# Mutating an antibody Fv against Baculoviral IAP repeat containing 5

Target, Baculoviral IAP repeat containing 5: MEALLKELLSMYNYESRLRTFTNWPFVKNCKCTPENMAKAGFIHCRSANEPDVAKCFFCLIELEGWEPNDDPREEHAKRCSCGFLSLTKRFDDLTMEEYYMLEMMRLRIFLVSVK

Starting Fv, numbered sequentially along each chain: VH: EVQLVESGGGLVQPGGSLRLSCAASGFTFPPGSMNWVRQAPGKGLEWVGEIEYKDGSDTTHYAESVKGRFTISRDDSKNSLYLQMNSLKTEDTAVYYCARARRITISGGRPVGTLSPWGQGTTVTVSS VL: DIVMTQTPLSLSVTPGQPASISCKSSQSLLYSNGFNLLNWVLQKPGQSPQRLIYEASNRASGVPDRFSGSGSGTDFTLKISRVEAEDVGVYYCMQGLLPLTFGQGTKLEIK

Predicted complex (target, then binder):
Amino acid sequence: MEALLKELLSMYNYESRLRTFTNWPFVKNCKCTPENMAKAGFIHCRSANEPDVAKCFFCLIELEGWEPNDDPREEHAKRCSCGFLSLTKRFDDLTMEEYYMLEMMRLRIFLVSVK
Amino acid sequence: EVQLVESGGGLVQPGGSLRLSCAASGFTFPPGSMNWVRQAPGKGLEWVGEIEYKDGSDTTHYAESVKGRFTISRDDSKNSLYLQMNSLKTEDTAVYYCARARRITISGGRPVGTLSPWGQGTTVTVSS
Amino acid sequence: DIVMTQTPLSLSVTPGQPASISCKSSQSLLYSNGFNLLNWVLQKPGQSPQRLIYEASNRASGVPDRFSGSGSGTDFTLKISRVEAEDVGVYYCMQGLLPLTFGQGTKLEIK
């Protein structure tokens, strides 16, 4: 219970994002592996008929139509100024002020995306 | 690598019908949002329509020139995309390509960021 | 519909010389965070179209670095720094909002 709840609350954690990638199509001979996708902030949004939909947990950008030579970090960074990609610290090392600033950015992004 | 192969082109009289197929192969399956684009002889590229799967159903959009006459469908179990063309006109004569889309969800929409790969094309000739 | 206007419609270039193609859209293709929904596509003689540049300035995999895209908003440019014989074909710009629309094409030939 506690471990599952912590996992659900913290997509800032790399392993939590990596575990979302089930039956991801790009495993070999490609740059967009589950590991590289998770490093870039993506989670797998698998549906029955859309096996390669990925969304950044922080900025909510959602991409599909991935190609083997796509670098997830480059594709993410060129499309938005993502606060997660700009982090120079581990999440656990953030001050409370830094954390609140990140969460304010997430809220703003969410409100714009709903409009 | 995803490869796309169109088939089903041929000669048909005005008012007739034809069904095109686009078979996908490779590691991705089917490769997400799909589009039809055509090219009349000696002319440029013209978008025909698209199909995407979202929230449990297929959503389609069509160019005005074909709306009501053409229908796009897909069968994910066969890795195939279809274009049903009814009430064909001589101006529908073209090479028809299927192409995979990269879609991006941004506030207010799901624009197509790019089309790749493209199939080899199949030729439709509408003539008396 | 967003109208895409290419100039010139035809180019004849001596091998090794540069080439430049302009594409203008009837409305802005610039979306959030500087994201431009503009593509360049090449159709070589007897072949299907192939992607060259996506999102205004990103080269597709396998595209030589002599190709570059630039521009933002409504004005976009494709440049070839040194034209080679294999670059012959028709170049199209394409915008990524539905309905998708293409420029008229620019035919590149070698002198």
């Amino acid at each position: 219970m506690e471990a599952l709840l912590k996992e659900l609350l913290s997509m800032y954690n790399y392993e939590s994002r990596l575990r979302t990638f089930t039956n991801w199509p790009f495993v070999k001979n490609c740059k967009c592996t589950p590991e590289n996708m998770a490093k870039a902030g993506f989670i797998h949004c698998r549906s029955a008929n859309e096996p390669d939909v990925a969304k950044c947990f922080f900025c909510l950008i959602e991409l599909e139509g991935w190609e083997p030579n796509d670098d997830p970090r480059e594709e993410h960074a060129k499309r938005c100024s993502c606060g997660f990609l700009s982090l120079t610290k581990r999440f656990d090392d953030l001050t409370m002020e830094e954390y609140y600033m990140l969460e304010m950015m997430r809220l703003r992004i969410f409100l714009v995306s709903v409009k | 690598e995803v490869q796309l192969v169109e088939s089903g082109g041929g000669l048909v009289q005005p008012g007739g019908s034809l069904r095109l197929s686009c078979a996908a192969s490779g590691f991705t399956f089917p490769p997400g949002s799909m589009n039809w684009v055509r090219q009349a002889p000696g002319k440029g590229l013209e978008w025909v329509g698209e199909i995407e799967y979202k929230d449990g159903s297929d959503t389609t959009h069509y160019a005005e020139s074909v709306k009501g006459r053409f229908t796009i469908s897909r069968d994910d179990s066969k890795n195939s995309l279809y274009l049903q063309m009814n009430s064909l006109k001589t101006e529908d004569t073209a090479v028809y390509y299927c192409a995979r889309a990269r879609r991006i969800t941004i506030s207010g929409g799901r624009p197509v960021g790019t089309l790749s790969p493209w199939g080899q094309g199949t030729t439709v000739t509408v003539s008396s | 519909d967003i109208v895409m206007t290419q100039t010139p419609l035809s180019l004849s270039v001596t091998p090794g010389q540069p080439a430049s193609i302009s594409c203008k859209s009837s409305q802005s293709l610039l979306y959030s965070n500087g994201f431009n929904l503009l593509n360049w596509v090449l159709q070589k003689p007897g072949q299907s179209p192939q992607r060259l540049i996506y999102e205004a300035s990103n080269r597709a995999s396998g595209v030589p670095d002599r190709f570059s895209g630039s521009g933002s908003g409504t004005d976009f440019t494709l440049k070839i720094s040194r034209v080679e014989a294999e670059d012959v074909g028709v170049y199209y710009c394409m915008q990524g909002l539905l309905p998708l629309t293409f420029g008229q094409g620019t035919k590149l030939e070698i002198k």

All structures here, and all gains, losses and ties in binding, are computed estimates rather than measurements.

## Mutant 1

Given lysine in place of heavy-chain Arg103, leucine in place of heavy-chain Ile104 and phenylalanine in place of light-chain Tyr54, the model would expect diminished binding.

In the starting CDR-H3 loop, Arg103 pairs backbone to backbone with target Glu64, and Ile104 rests against target Ile61, Leu63 and Arg79. Framework Tyr54 hydrogen-bonds to target Glu75 and Lys78. Phenylalanine lacks its hydroxyl, a plausible cost, but the mutant cannot be placed reliably and no mutation is isolated. The starting design remains the baseline.

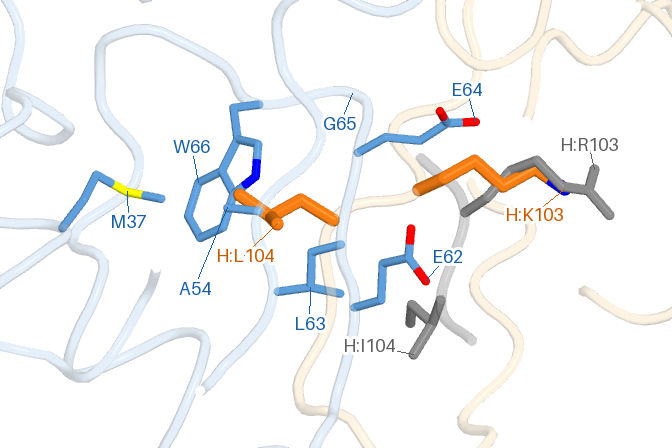
Leucine and lysine in place of heavy-chain Ile104 and Arg103, overlaid on the earlier pose near target Leu63 and Glu64, with old side chains gray, new ones orange and target residues blue. Each close-up shows one of several predicted models, with close polar atoms joined by dashes; only those that persist from model to model count as bonds in the text.

## Mutant 2

With methionine in place of heavy-chain Pro30, predicted binding improves relative to the baseline.

This CDR-H1 proline only grazes target Pro51, while methionine brushes both Pro51 and Asn49. Elsewhere, light-chain Tyr54 stops packing against target Glu75. Such faint contacts do not clearly explain the gain, though removing proline may let the loop settle differently. Met30 joins the baseline.

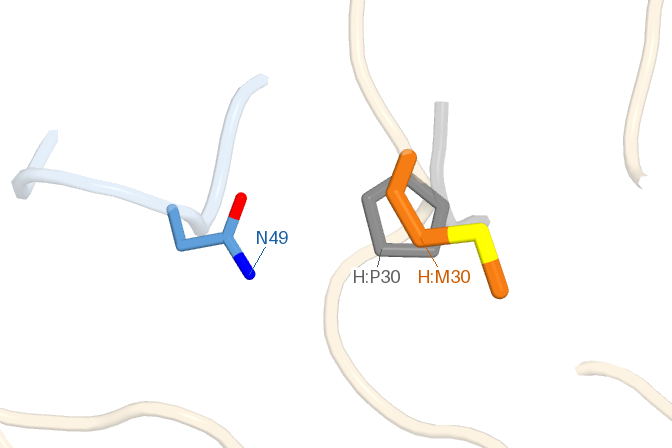
Methionine in place of heavy-chain Pro30, beside target Asn49.

## Mutant 3

Tyrosine in place of heavy-chain Phe29 has an unfavorable predicted effect on binding.

Phe29, in CDR-H1, lies against target Pro51. The added hydroxyl may be hard to accommodate in this baseline's arrangement, but the mutant's placement is too uncertain to tell. The baseline stands.

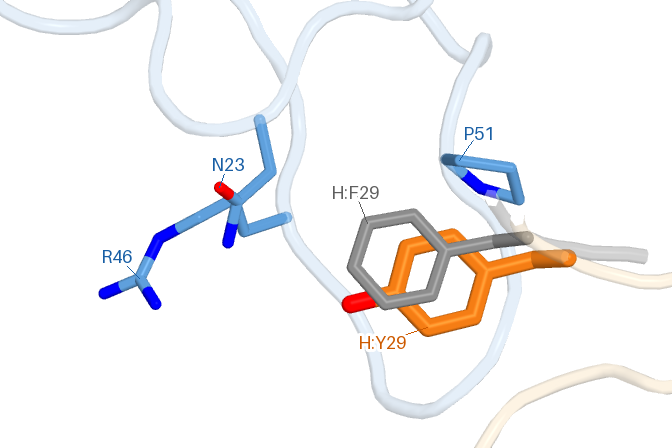
Tyrosine in place of heavy-chain Phe29, with target Asn23, Arg46 and Pro51.

## Mutant 4

With histidine in place of heavy-chain Arg102, computed affinity for the target goes down sharply.

From CDR-H3, Arg102 forms salt bridges with target Asp70 and Glu75 and hydrogen-bonds to the backbone of target Gly65, despite the like charge of target Arg79 nearby. Histidine is shorter and mostly neutral, so it probably cannot serve this acidic patch. No dependable complex emerges, and Arg102 stays.

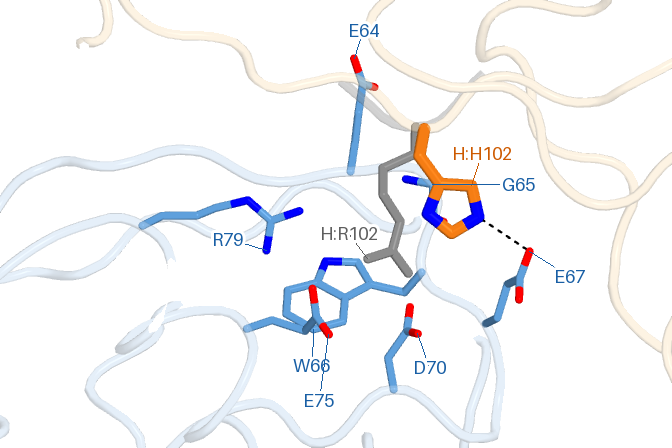
Histidine in place of heavy-chain Arg102, among target Gly65, Asp70, Glu75 and Arg79.

## Mutant 5

Given asparagine in place of light-chain Phe35, the model would expect weaker binding.

The CDR-L1 ring sits against target Arg79. An aromatic face suits arginine's flat, charged end, and a small amide is probably a poor substitute, although the mutant's own contacts are unresolved. Phe35 is retained.

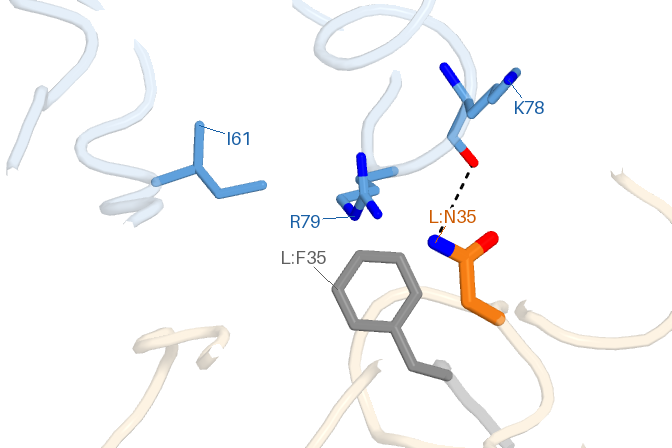
Asparagine in place of light-chain Phe35, near target Ile61, Lys78 and Arg79.

## Mutant 6

This mutant has phenylalanine in place of heavy-chain Ser33, glutamine in place of heavy-chain Arg103 and histidine in place of light-chain Tyr54; relative to the baseline, predicted binding deteriorates greatly.

In the baseline, Ser33 of CDR-H1 skims target Glu64, and Arg103 forms a salt bridge with that glutamate. Tyr54 hydrogen-bonds to target Glu75 and Lys78. Lost charge, added bulk and altered hydrogen bonding could all contribute, and there is no trustworthy pose to inspect. All three mutations are dropped.

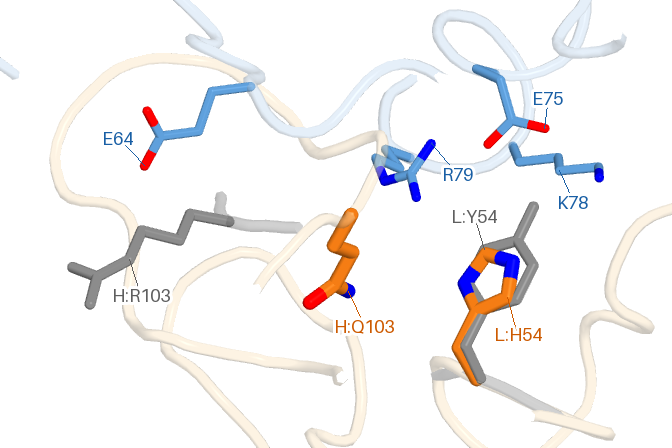
Glutamine in place of heavy-chain Arg103 and histidine in place of light-chain Tyr54, overlaid on the earlier pose with target Glu64, Glu75 and Lys78.

## Mutant 7

Isoleucine in place of heavy-chain Met30, tyrosine in place of heavy-chain Thr105 and arginine in place of light-chain Tyr54 have a strongly unfavorable computed effect on binding.

Met30 makes only glancing contacts, while Thr105 in CDR-H3 pairs its backbone with target Glu62. A bulky tyrosine might disturb that pairing, and the new arginine might repel target Lys78. Both are guesses, since the mutant finds no convincing position. The baseline is unchanged.

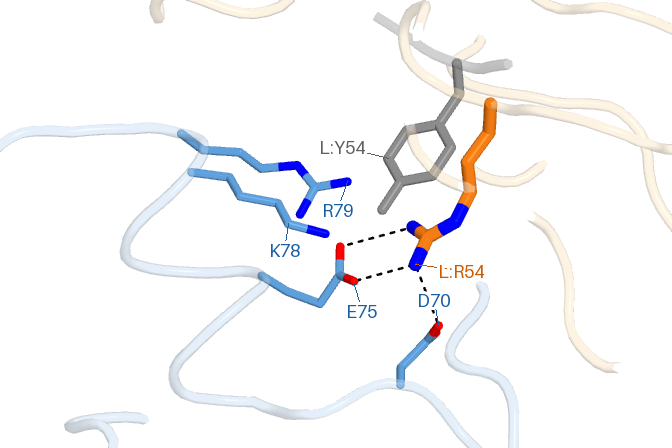
Arginine in place of light-chain Tyr54, near target Glu75, Lys78 and Arg79.

## Mutant 8

With serine in place of Glu52, phenylalanine in place of Ile106 and proline in place of Ser107, all heavy-chain mutations, modelled affinity goes up substantially.

In CDR-H3, Ile106 has no lasting contact and Ser107 only brushes target Ser113. Now Phe106 meets target Ile61, and Pro107 nestles against target Leu60, Ile109 and Ser113. Covering this largely hydrophobic patch plausibly helps. Position 52, in CDR-H2, has no stable contact before or after, but an indirect contribution cannot be excluded.

Elsewhere, heavy-chain Phe29 gains packing with target Pro25, heavy-chain Ser33 a hydrogen bond to target Glu64, and heavy-chain Arg102 a salt bridge to target Glu67. Heavy-chain Arg110 and light-chain Arg51 lose their salt bridges, and light-chain Asn58 leaves target Lys78. All three mutations enter the baseline.

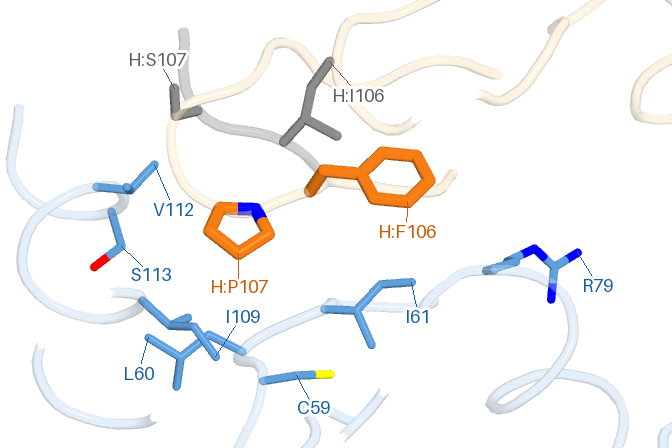
Proline and phenylalanine in place of heavy-chain Ser107 and Ile106, with the old binder overlaid on the new pose near target Leu60, Ile61, Ile109 and Ser113.

## Mutant 9

Given tyrosine in place of heavy-chain Phe29 on this new baseline, the model would expect essentially unaltered binding.

Both rings contact target Pro25, Pro51 and Asp52. Tyrosine adds a hydrogen bond to that aspartate, perhaps only repaying the cost of taking its hydroxyl out of water. The contrast with mutant 3 shows that a mutation's effect can depend on the surrounding design. The baseline keeps Phe29.

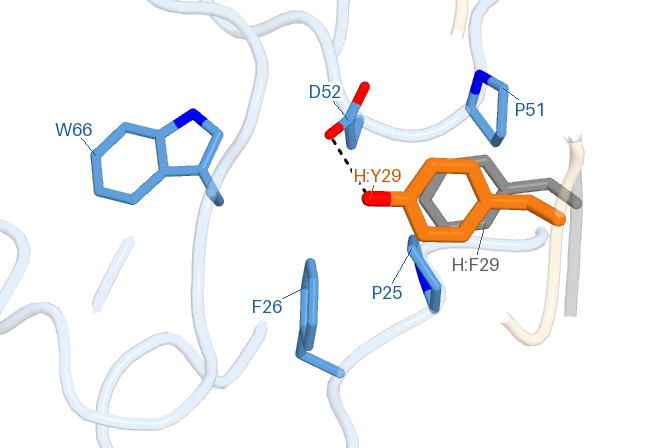
Tyrosine in place of heavy-chain Phe29, with target Pro25, Pro51 and Asp52.

## Mutant 10

With isoleucine in place of light-chain Phe35, predicted binding deteriorates markedly relative to the baseline.

Phe35 now lies against both Lys78 and Arg79 of the target, whereas the mutant has no reliable binding geometry. Since polar asparagine and nonpolar isoleucine both fall short, the flat ring seems to matter more than hydrophobicity alone. Phe35 stays.

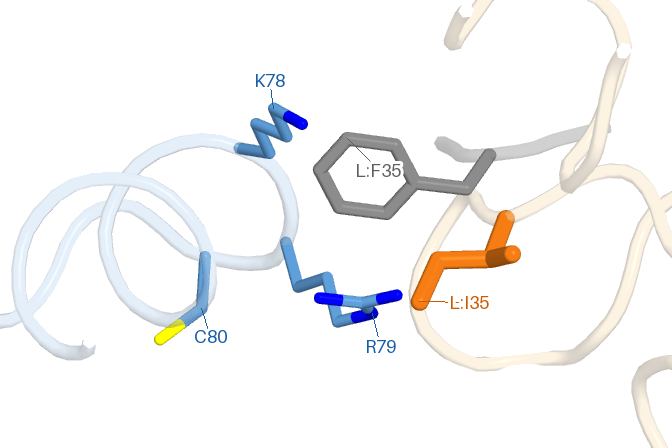
Isoleucine in place of light-chain Phe35, beside target Lys78, Arg79 and Cys80.

## Mutant 11

Tyrosine in place of heavy-chain Phe29, valine in place of heavy-chain Asp58 and glutamine in place of light-chain Asn33 have a favorable predicted effect on binding.

Tyr29 keeps target Pro25 and Pro51 but loses the contact with target Asp52. Position 58, in CDR-H2, makes no persistent contact either way, and position 33, in CDR-L1, trades a faint touch on target Arg79 for one on Ser81. These contacts leave the gain unexplained. The three mutations carry forward together.

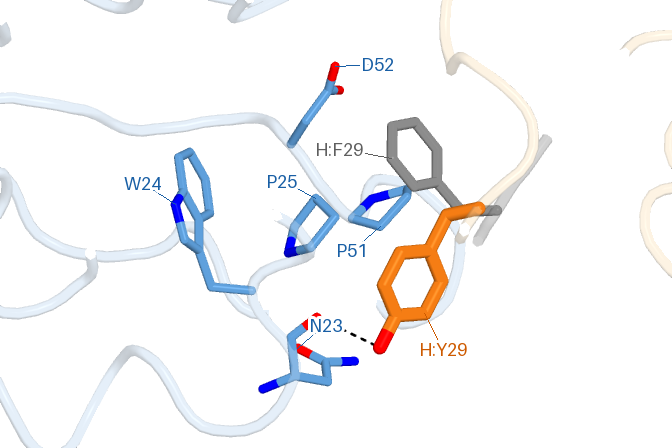
Tyrosine in place of heavy-chain Phe29, near target Trp24, Pro25, Pro51 and Asp52.

## Mutant 12

With threonine in place of Tyr29, leucine in place of Phe106 and serine in place of Pro107, all heavy-chain mutations, expected affinity goes down steeply.

Thr29 still meets target Pro25 and Pro51 and adds Asp52, while Leu106 still reaches target Ile61. Ser107, however, lets go of target Leu60, Ile109 and Ser113, and heavy-chain Arg103 loses its backbone bond and salt bridge to target Glu64. New packing by heavy-chain Thr28 and Thr105 apparently cannot compensate. Proline may help hold the loop in register, though it is not tested alone. The baseline holds.

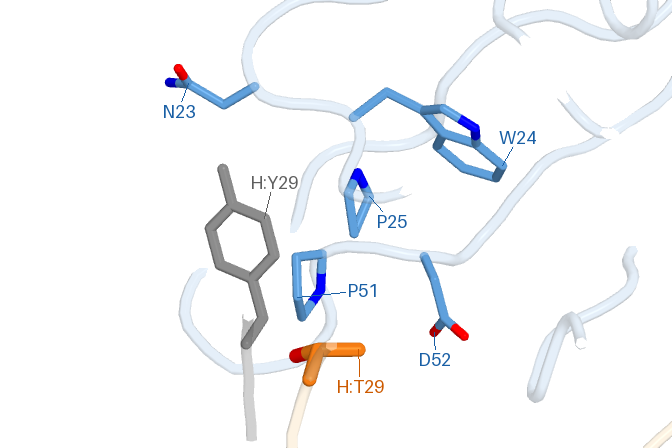
Threonine in place of heavy-chain Tyr29, with target Pro25, Pro51 and Asp52.

## Mutant 13

Given glycine in place of heavy-chain Ser33, tryptophan in place of heavy-chain Arg100 and phenylalanine in place of light-chain Tyr54, the model would expect greatly diminished binding.

Each mutation removes a polar link. Gly33 loses the hydrogen bond to target Glu64, Trp100 in CDR-H3 swaps a salt bridge with target Glu67 for packing against target Gly65, and Phe54 loses the hydrogen bond to target Lys78. Heavy-chain Gly56 also releases target Asn49, and heavy-chain Arg102 sits near the like charge of target Arg79. These losses probably add up. None of the mutations is kept.

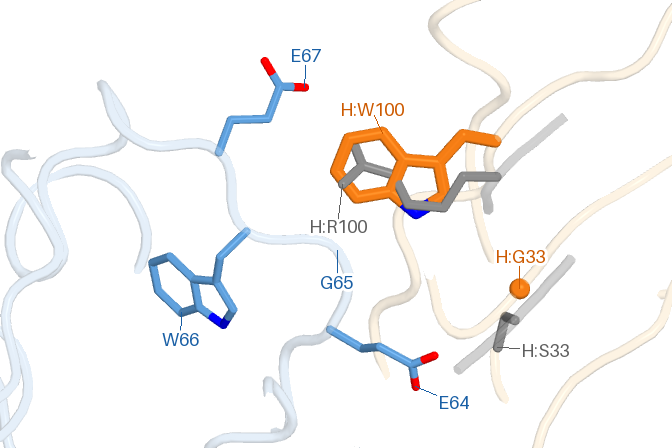
Tryptophan and glycine in place of heavy-chain Arg100 and Ser33, near target Glu64, Gly65 and Glu67.

## Mutant 14

This heavy-chain mutant has histidine in place of Arg100, leucine in place of Ile104 and tyrosine in place of Gly108; relative to the baseline, computed binding deteriorates severely.

Histidine likely forfeits the salt bridge to target Glu67, and leucine may fit differently against target Ile61, Leu63 and Arg79. Tyrosine could crowd target Val112 and Ser113, which Gly108 only skims. With three mutations and no credible pose, the cause stays open. The baseline is retained.

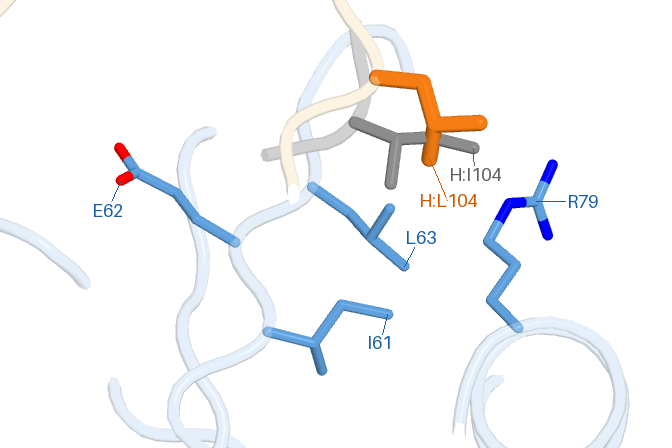
Leucine in place of heavy-chain Ile104, among target Ile61, Leu63 and Arg79.

## The resulting design and what the target wants

The best design is mutant 11, predicted to bind far better than the start, with a confidently modelled interface. It carries heavy-chain Tyr29, Met30, Ser52, Val58, Phe106 and Pro107, plus light-chain Gln33.

Final sequence: VH: EVQLVESGGGLVQPGGSLRLSCAASGFTYMPGSMNWVRQAPGKGLEWVGEISYKDGSVTTHYAESVKGRFTISRDDSKNSLYLQMNSLKTEDTAVYYCARARRITFPGGRPVGTLSPWGQGTTVTVSS VL: DIVMTQTPLSLSVTPGQPASISCKSSQSLLYSQGFNLLNWVLQKPGQSPQRLIYEASNRASGVPDRFSGSGSGTDFTLKISRVEAEDVGVYYCMQGLLPLTFGQGTKLEIK

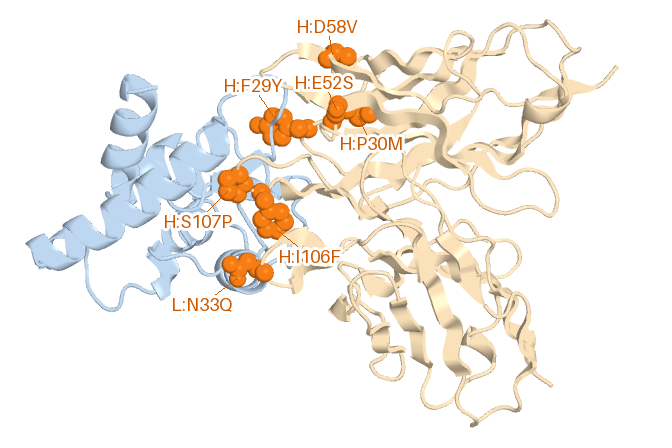
The whole final complex, with the target pale blue, the binder pale orange and side chains that differ from the start as orange spheres.

The predictions favor a heavy-chain CDR-H3 whose backbone at 103 and 105 pairs with the target strand at Glu64 and Glu62. Arginines at heavy-chain 100, 102 and 103 complement target Glu64, Glu67 and Asp70, with Arg102 the only one tested alone. Nonpolar heavy-chain Ile104, Phe106 and Pro107 cover target Leu60, Ile61, Leu63 and Ile109.

Around this core, the favored designs keep an aromatic ring at heavy-chain 29 against target Pro25 and Pro51, and another at light-chain 35. Hydroxyls at heavy-chain 33 and light-chain 54 serve target Glu64 and Lys78, and acidic light-chain Glu55 pairs with target Arg79.

The predictions disfavor removing the charge at heavy-chain 102 or the ring at light-chain 35. On the less direct evidence of combined mutations, they also disfavor replacing the other interface arginines, stripping those hydroxyls or giving up heavy-chain Pro107.